A binder for this site, on an SH3 domain-containing protein from Enterobacterales, faces a problem of mixed chemistry. Leucine, isoleucine and phenylalanine side chains lie among acids, amides and lysines, spread over helices, strands and loops. Covering nonpolar surface is generally favorable, whereas taking water from a polar group has a cost unless a new partner replaces it.

The target sequence is FIIMWLLTEVVLGAISDYAKEQILSQIHKTESYSVSLYEDAPISKQKLIKENTEIKWEDLNGFRFITGDNVRLHVSPSLNSEVIECIGKNTIVAILDKKDRQWLYVQVKSGDEFITGWITRTYTKPLKA

The starting design, a minibinder of 63 residues, is QIEKTIKQIRLFYELYQYAFMKIIRKMKKGGIKGVSKKDIKLLIAFAFKLFSLFEKLNKLLSQ

Structure prediction before any mutation:
Amino acid sequence: FIIMWLLTEVVLGAISDYAKEQILSQIHKTESYSVSLYEDAPISKQKLIKENTEIKWEDLNGFRFITGDNVRLHVSPSLNSEVIECIGKNTIVAILDKKDRQWLYVQVKSGDEFITGWITRTYTKPLKA
Amino acid sequence: QIEKTIKQIRLFYELYQYAFMKIIRKMKKGGIKGVSKKDIKLLIAFAFKLFSLFEKLNKLLSQ
């Protein structure tokens, strides 16, 4: 735990404190701009990634996005298991584990929290193009 | 343009958060031994991308 906190502090600390404060302030403004300018184009995430050619596609192997409108997040890798939450189209999920070729154990952001559960691979596509 | 850079920052910050939380979950489950070198490499890669985008945004705001 301490090593991971220190790594995060070192990574953020590689930028000067002044630049860090400026950038964090702009991130908060970015959230405001997103609300006022409202650009919710679902496919734009892959386009933005393609425009950043320096990102290796292997680095994106663990991420997928949801292709269905209301994809069920299950407590276990079974269609009959309890549904935790429905996940909207174009939501990014991060793969934590797999079972056979059909089921992915993922984490997904729900509000300000990260939740986990099982989804079927069928309703996802790789974030990498 | 400034707006495009801001959208890129939001995207890679979200990816950074996912990479960070994956490491935290692995540490909770299996301690520090459960965290792979690839997990850390990915976190660092996204962090460096964010630093690059932050610097680009800072330059754009200085115009």

Every structure here is modeled, and every verdict on binding is a computed prediction rather than a measurement.

The binder meets the target with two helices. The first carries Leu11, Phe12, Leu15 and Tyr18 along one face, and the second sets Leu42 and Phe46 against target Phe63. Each set of changes is made to the best binder so far, called the working design, and compared with it.

The first design combines p.Phe12Lys and p.Arg25Asn, both in the first helix. Binder Phe12 rests on target Asn52 and Ile55, while binder Arg25 lies against target Leu96 and Thr116 and hydrogen-bonds to Gln107 and the backbone of Phe114. The result is a large predicted loss. The binder can no longer be placed reliably, so its contacts are unknown. A charge beside an isoleucine and a shorter reach from position 25 are both plausible causes.

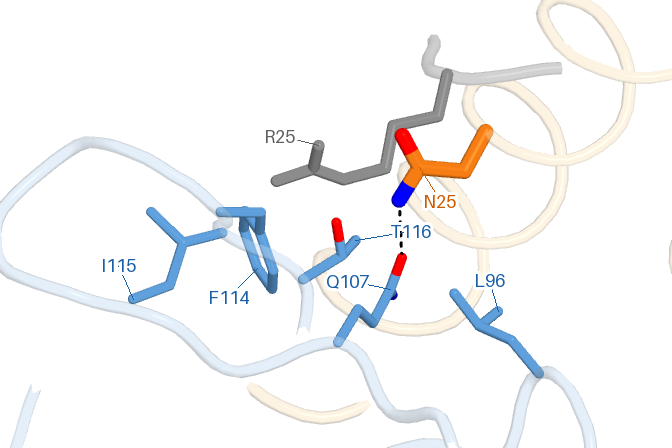
The change p.Arg25Asn near target Leu96, Gln107 and Phe114, with the old side chain gray, the new one orange and target residues blue. These views use one predicted model apiece and draw its polar contacts as dashes; a bond that most other predictions lack is treated as absent in the text.

Next, again from the start, come p.Gln8Glu and p.Arg25Phe. Binder Gln8 only grazes target Leu48, Glu51 and Asn52, and Arg25 has the contacts just described. This is a better predicted binder and becomes the working design. Glu8 lies against target Leu48 and hydrogen-bonds to Asn52, despite the nearby negative charge of Glu51. Phe25 gives up the arginine's hydrogen bonds and settles on target Leu96 and Tyr105, while binder Phe12 gains target Ile49. Added packing may outweigh the polar costs, but neither change can be credited alone.

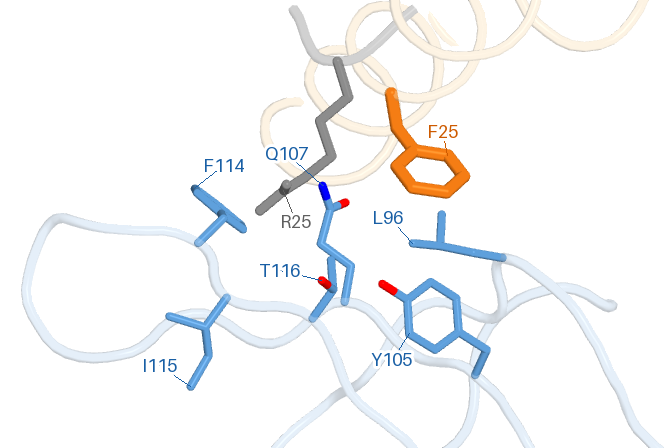
The change p.Arg25Phe, with target Leu96, Tyr105, Gln107 and Phe114.

In the second helix, p.Phe46His replaces a ring that sits against target Ile55, Leu60 and Phe63. The change is predicted to impair binding and is dropped. Histidine touches target Asp59 instead of that hydrophobic cluster, which suggests that a smaller, polar ring is a poor substitute here, even though it is aromatic.

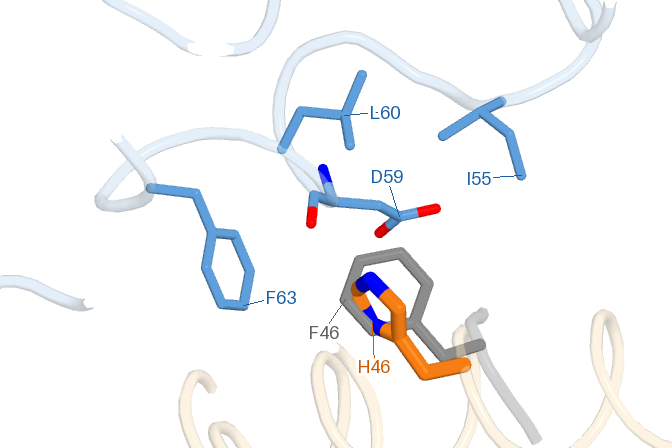
The change p.Phe46His among target Ile55, Asp59, Leu60 and Phe63.

Another design pairs p.Phe12His with p.Leu15Phe, a helical turn apart. Binder Phe12 contacts target Ile49, Asn52 and Ile55, and binder Leu15 contacts target Phe63, Ile92 and Leu127. The pair scores far below the working design. No trustworthy arrangement of the complex emerges. Histidine may be too polar, phenylalanine too bulky, or both.

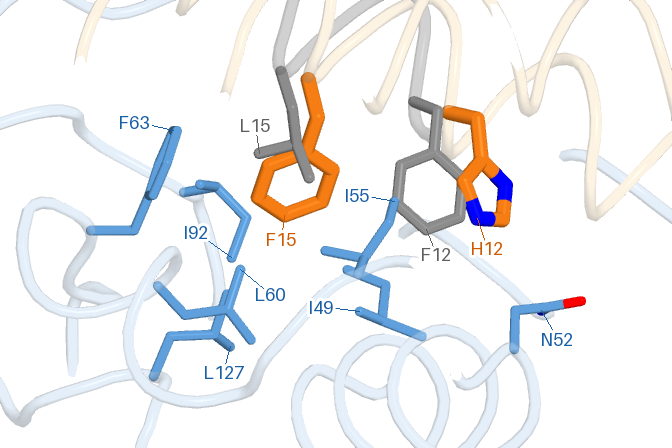
The changes p.Leu15Phe and p.Phe12His, with target Ile55, Phe63, Ile92 and their neighbors.

The changes p.Glu8His and p.Arg10Ile remove two charges from the first helix. Glu8 touches target Leu48 and hydrogen-bonds to Asn52, whereas Arg10 now only brushes target Ile27. The outcome is a poorer predicted binder. His8 stays on target Leu48 and bonds to its backbone, and Ile10 makes only glancing contacts. Losing the bond to target Asn52, along with the contact between binder Phe12 and target Ile49, may outweigh some new packing elsewhere, though either change could be responsible.

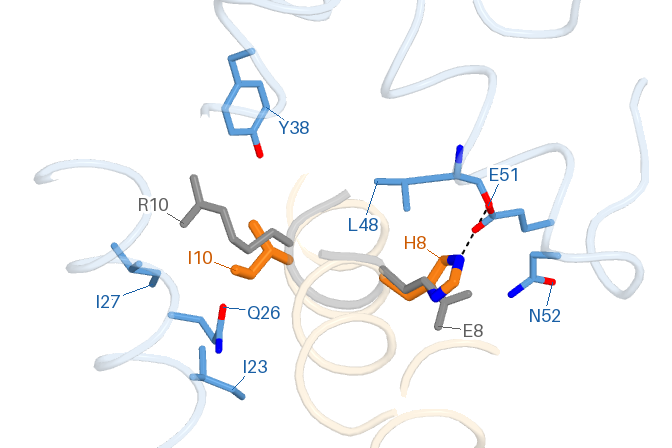
The changes p.Glu8His and p.Arg10Ile, with target Ile27, Leu48, Glu51 and Asn52.

On its own, p.Arg10Glu reverses the charge of that same arginine at the edge of target Ile27. It is predicted to be tolerated, with no advantage, so arginine stays. Glu10 finds no lasting partner, but the binder shifts, and among other adjustments its Glu14 forms a salt bridge with target Lys45. A positive charge at position 10 thus seems dispensable in this setting.

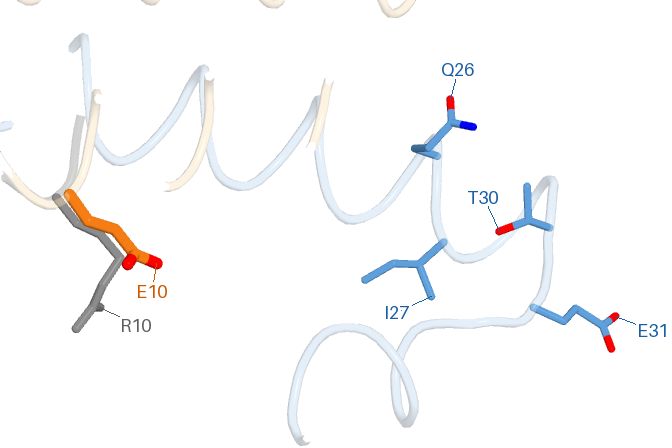
The change p.Arg10Glu near target Gln26, Ile27, Thr30 and Glu31.

With p.Tyr16Ile, the change falls on a first-helix tyrosine that has no persistent contact with the target. The design scores below the working design. Its placement is uncertain, and the contacts do not explain the result. One possibility is that the tyrosine supports the binder's own fold better than a beta-branched isoleucine does.

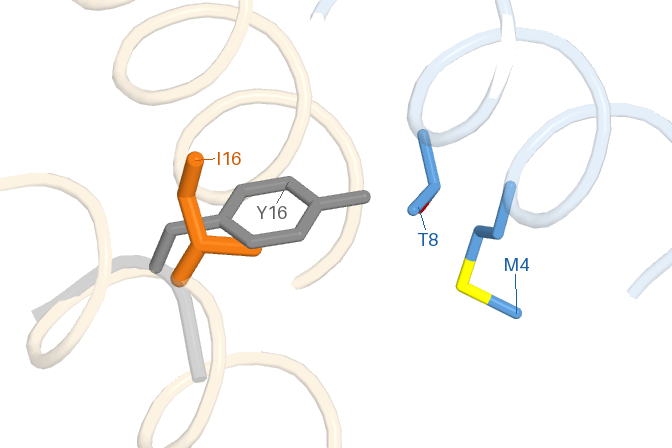
The change p.Tyr16Ile, with the variant laid onto the earlier design's pose near target Met4 and Thr8.

Now consider p.Lys4Leu together with p.Leu15Trp. Binder Lys4 lies along target Leu48 and forms a salt bridge with Glu51, while binder Leu15 sits among target Phe63, Ile92 and Leu127. The combination is predicted to be severely damaging. No dependable model of the complex results. Leucine cannot keep the salt bridge, and tryptophan may overfill the space at position 15. Both designs with a ring there fare very badly, but each carries a second change, so crowding remains an inference.

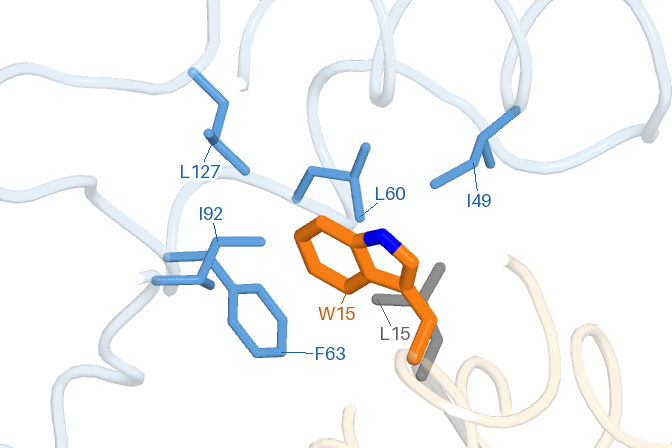
The change p.Leu15Trp, with target Phe63, Ile92, Leu127 and nearby residues.

The changes p.Ile6Val and p.Phe12Leu shrink two hydrophobic side chains. Ile6 has no stable partner in the working design, and Phe12 covers target Ile49, Asn52 and Ile55. Predicted binding is about the same, and neither change is kept. Val6 reaches target Ile27, Leu12 retains only target Ile55, and the second helix loses some packing. Position 12 appears to accept a nonpolar residue without a ring, although the valine could be masking a cost.

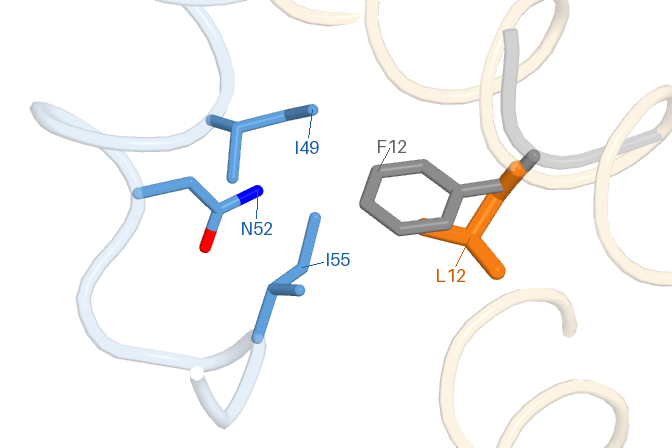
The change p.Phe12Leu beside target Ile49, Asn52 and Ile55.

Near the start of the first helix, p.Lys7Asp reverses the charge of a lysine that is salt-bridged to Asp40 in a target loop. The change is predicted to be advantageous and joins the working design. Asp7 itself only skims target Ile43 and Leu48. Farther along, binder Glu14 trades its contact with target Ile92 for a salt bridge to Lys45. The benefit may be indirect, but that bridge also appears with p.Arg10Glu without a predicted gain, so it is at most a partial explanation.

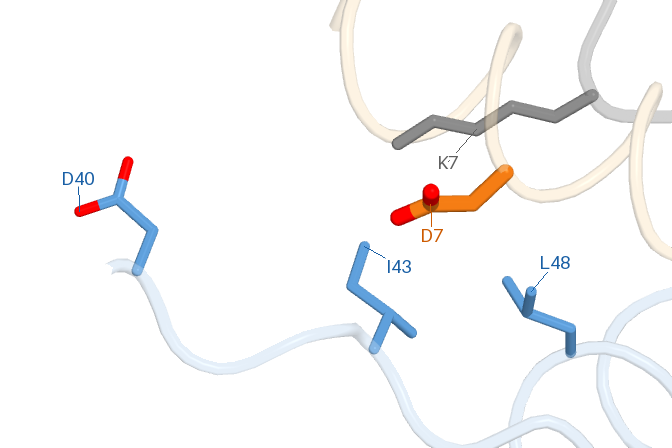
The change p.Lys7Asp, with target Asp40, Ile43 and Leu48.

A turn onward, p.Leu11Met alters a leucine nestled against target Lys45, Leu48 and Ile49. This design is a far poorer predicted binder. Methionine touches the same residues, yet salt bridges disappear between binder Glu14 and target Lys45 and between binder Lys29 and target Asp97. The compact, branched leucine may seat the helix in a way that flexible methionine cannot. Having the same neighbors does not guarantee the same fit.

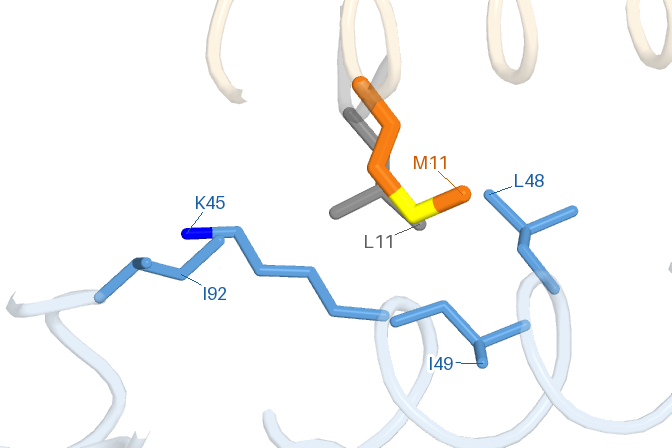
The change p.Leu11Met among target Lys45, Leu48, Ile49 and Ile92.

The change p.Ile24Val trims a carbon from a residue late in the first helix that makes no regular target contact. The design scores about level with the working design, which is retained. Valine likewise stays clear of the target, probably explaining why the difference matters little.

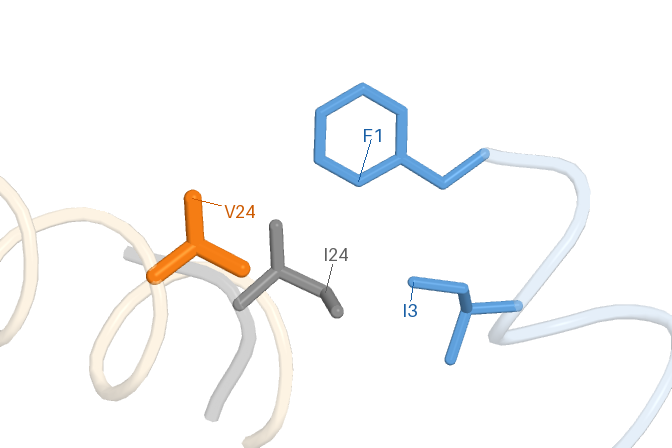
The change p.Ile24Val, with target Phe1 and Ile3.

Back at position 12, p.Phe12Trp enlarges the ring that now rests on target Asn52 and Ile55. It brings a large predicted gain and is carried forward. Tryptophan keeps both contacts and extends to target Leu60. The binder also shifts, bringing its Ile6 against target Tyr33 and Ser34 and its Asp7 against target Pro42. Because the change is made alone, it earns the credit, and the likely reason is that the broad indole covers this largely hydrophobic patch more fully than phenylalanine or leucine.

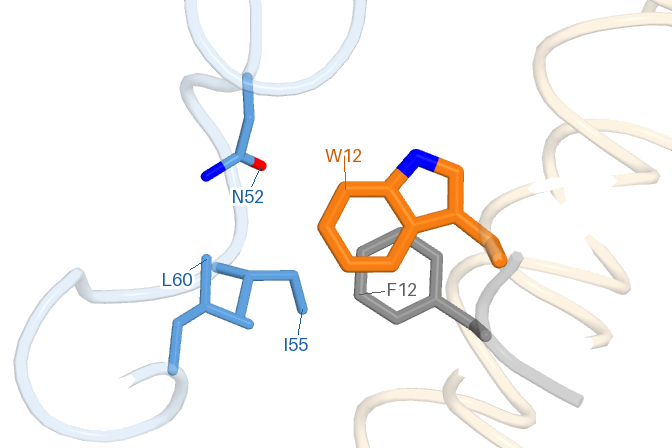
The change p.Phe12Trp beside target Asn52, Ile55 and Leu60.

In the second helix, p.Lys38Gln neutralizes a lysine in marginal contact with target Glu58 and Asp59. The change is predicted to be tolerated but is not adopted. Glutamine holds no consistent target contact, suggesting that the loose proximity of opposite charges contributes little here.

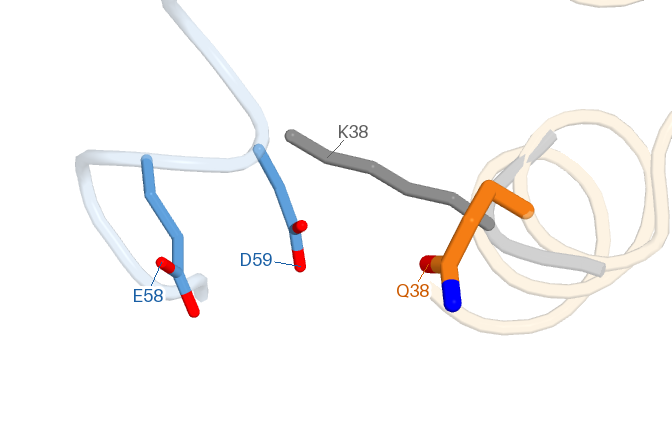
The change p.Lys38Gln near target Glu58 and Asp59.

With p.Ile24Leu, the branch point moves in a side chain that still has no settled target partner. Predicted binding is essentially unchanged, and isoleucine remains. Leucine does not engage the target either, so position 24 seems indifferent among the aliphatic residues tried.

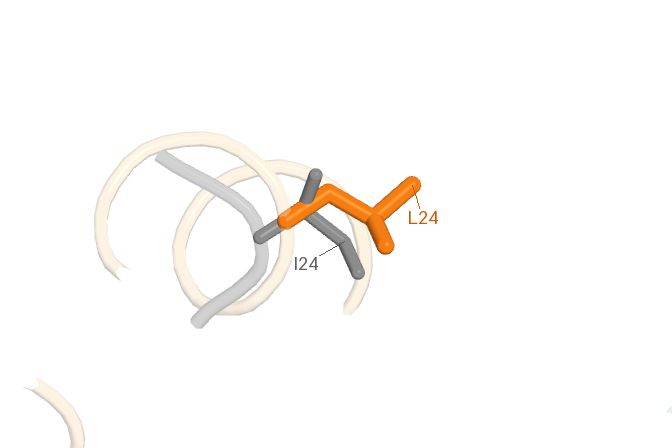
The change p.Ile24Leu, with no target residue close enough to be drawn.

The changes p.Lys4Arg and p.Lys22Arg both preserve charge. Binder Lys4 lies on target Ile43 and Leu48 and pairs with Glu51, while binder Lys22 lies on target Leu96 and hydrogen-bonds to the backbone of Ile95. Together they are predicted to impair binding. The arginines reproduce all of these interactions, so the contacts neither explain the loss nor assign it to one position.

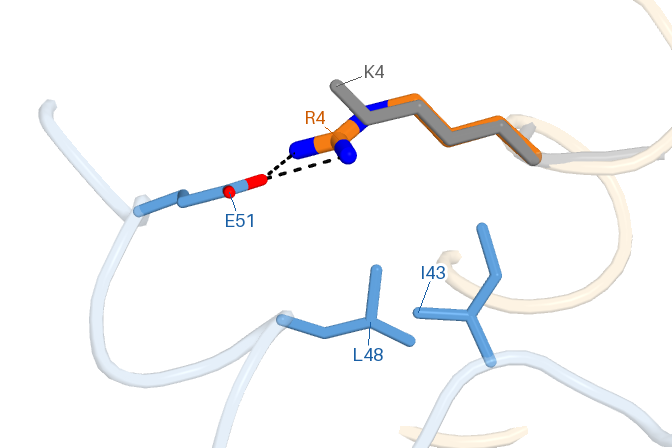
The change p.Lys4Arg, with target Ile43, Leu48 and Glu51.

The change p.Arg10Tyr replaces an arginine that, in the current working design, hydrogen-bonds to target Ser34. The result is a predicted loss. Tyrosine finds no firm contact, and the binder moves, drawing its Ile6 off target Tyr33 and Ser34 and its Asp7 off target Pro42. Those contacts arrived with Trp12, so the change may disturb a favorable seating that new contacts elsewhere fail to replace.

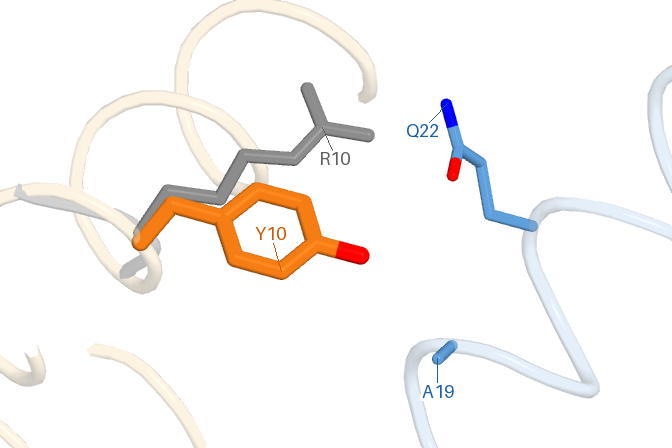
The change p.Arg10Tyr, with the old binder laid onto the new pose near target Ala19 and Gln22.

The best design overall carries p.Lys7Asp, p.Gln8Glu, p.Phe12Trp and p.Arg25Phe. It is a far better predicted binder than the start, and its interface is modeled with confidence.

Its sequence is QIEKTIDEIRLWYELYQYAFMKIIFKMKKGGIKGVSKKDIKLLIAFAFKLFSLFEKLNKLLSQ

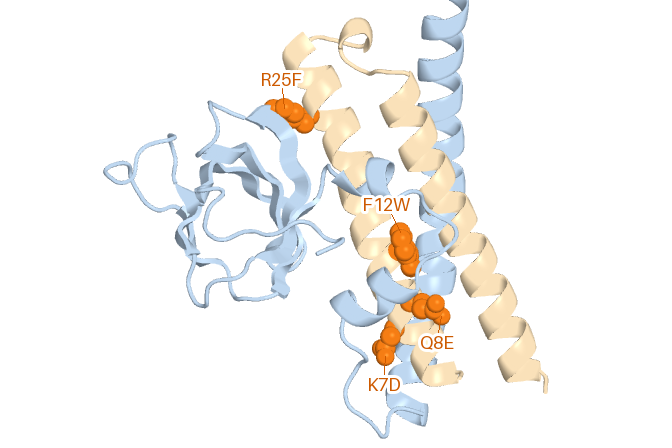
The whole final complex, with the target pale blue, the binder pale orange and side chains that differ from the start shown as orange spheres.

For this target, the predictions favor a closely fitted hydrophobic center. Binder position 12 does best with tryptophan, spanning target Asn52, Ile55 and Leu60. Position 11 favors leucine over methionine against target Lys45, Leu48 and Ile49, and position 46 favors phenylalanine over histidine against target Ile55, Leu60 and Phe63. Leucine remains the safest choice at position 15. Binder Tyr18 packs into the target's strands and hydrogen-bonds to their backbone, though no change tests its importance.

Around that center, the predictions favor aspartate at binder position 7, glutamate at 8 together with phenylalanine at 25, and the lysines at 4 and 22 over a pair of arginines. Position 10 appears to suit a charged side chain better than a hydrophobic or aromatic one, and position 16 favors tyrosine over isoleucine, while positions 24 and 38 accept the modest changes tried. The predictions argue against small polar rings or charges in the hydrophobic center and against extra bulk at position 15, although the warnings for positions 12 and 15 rest on paired changes.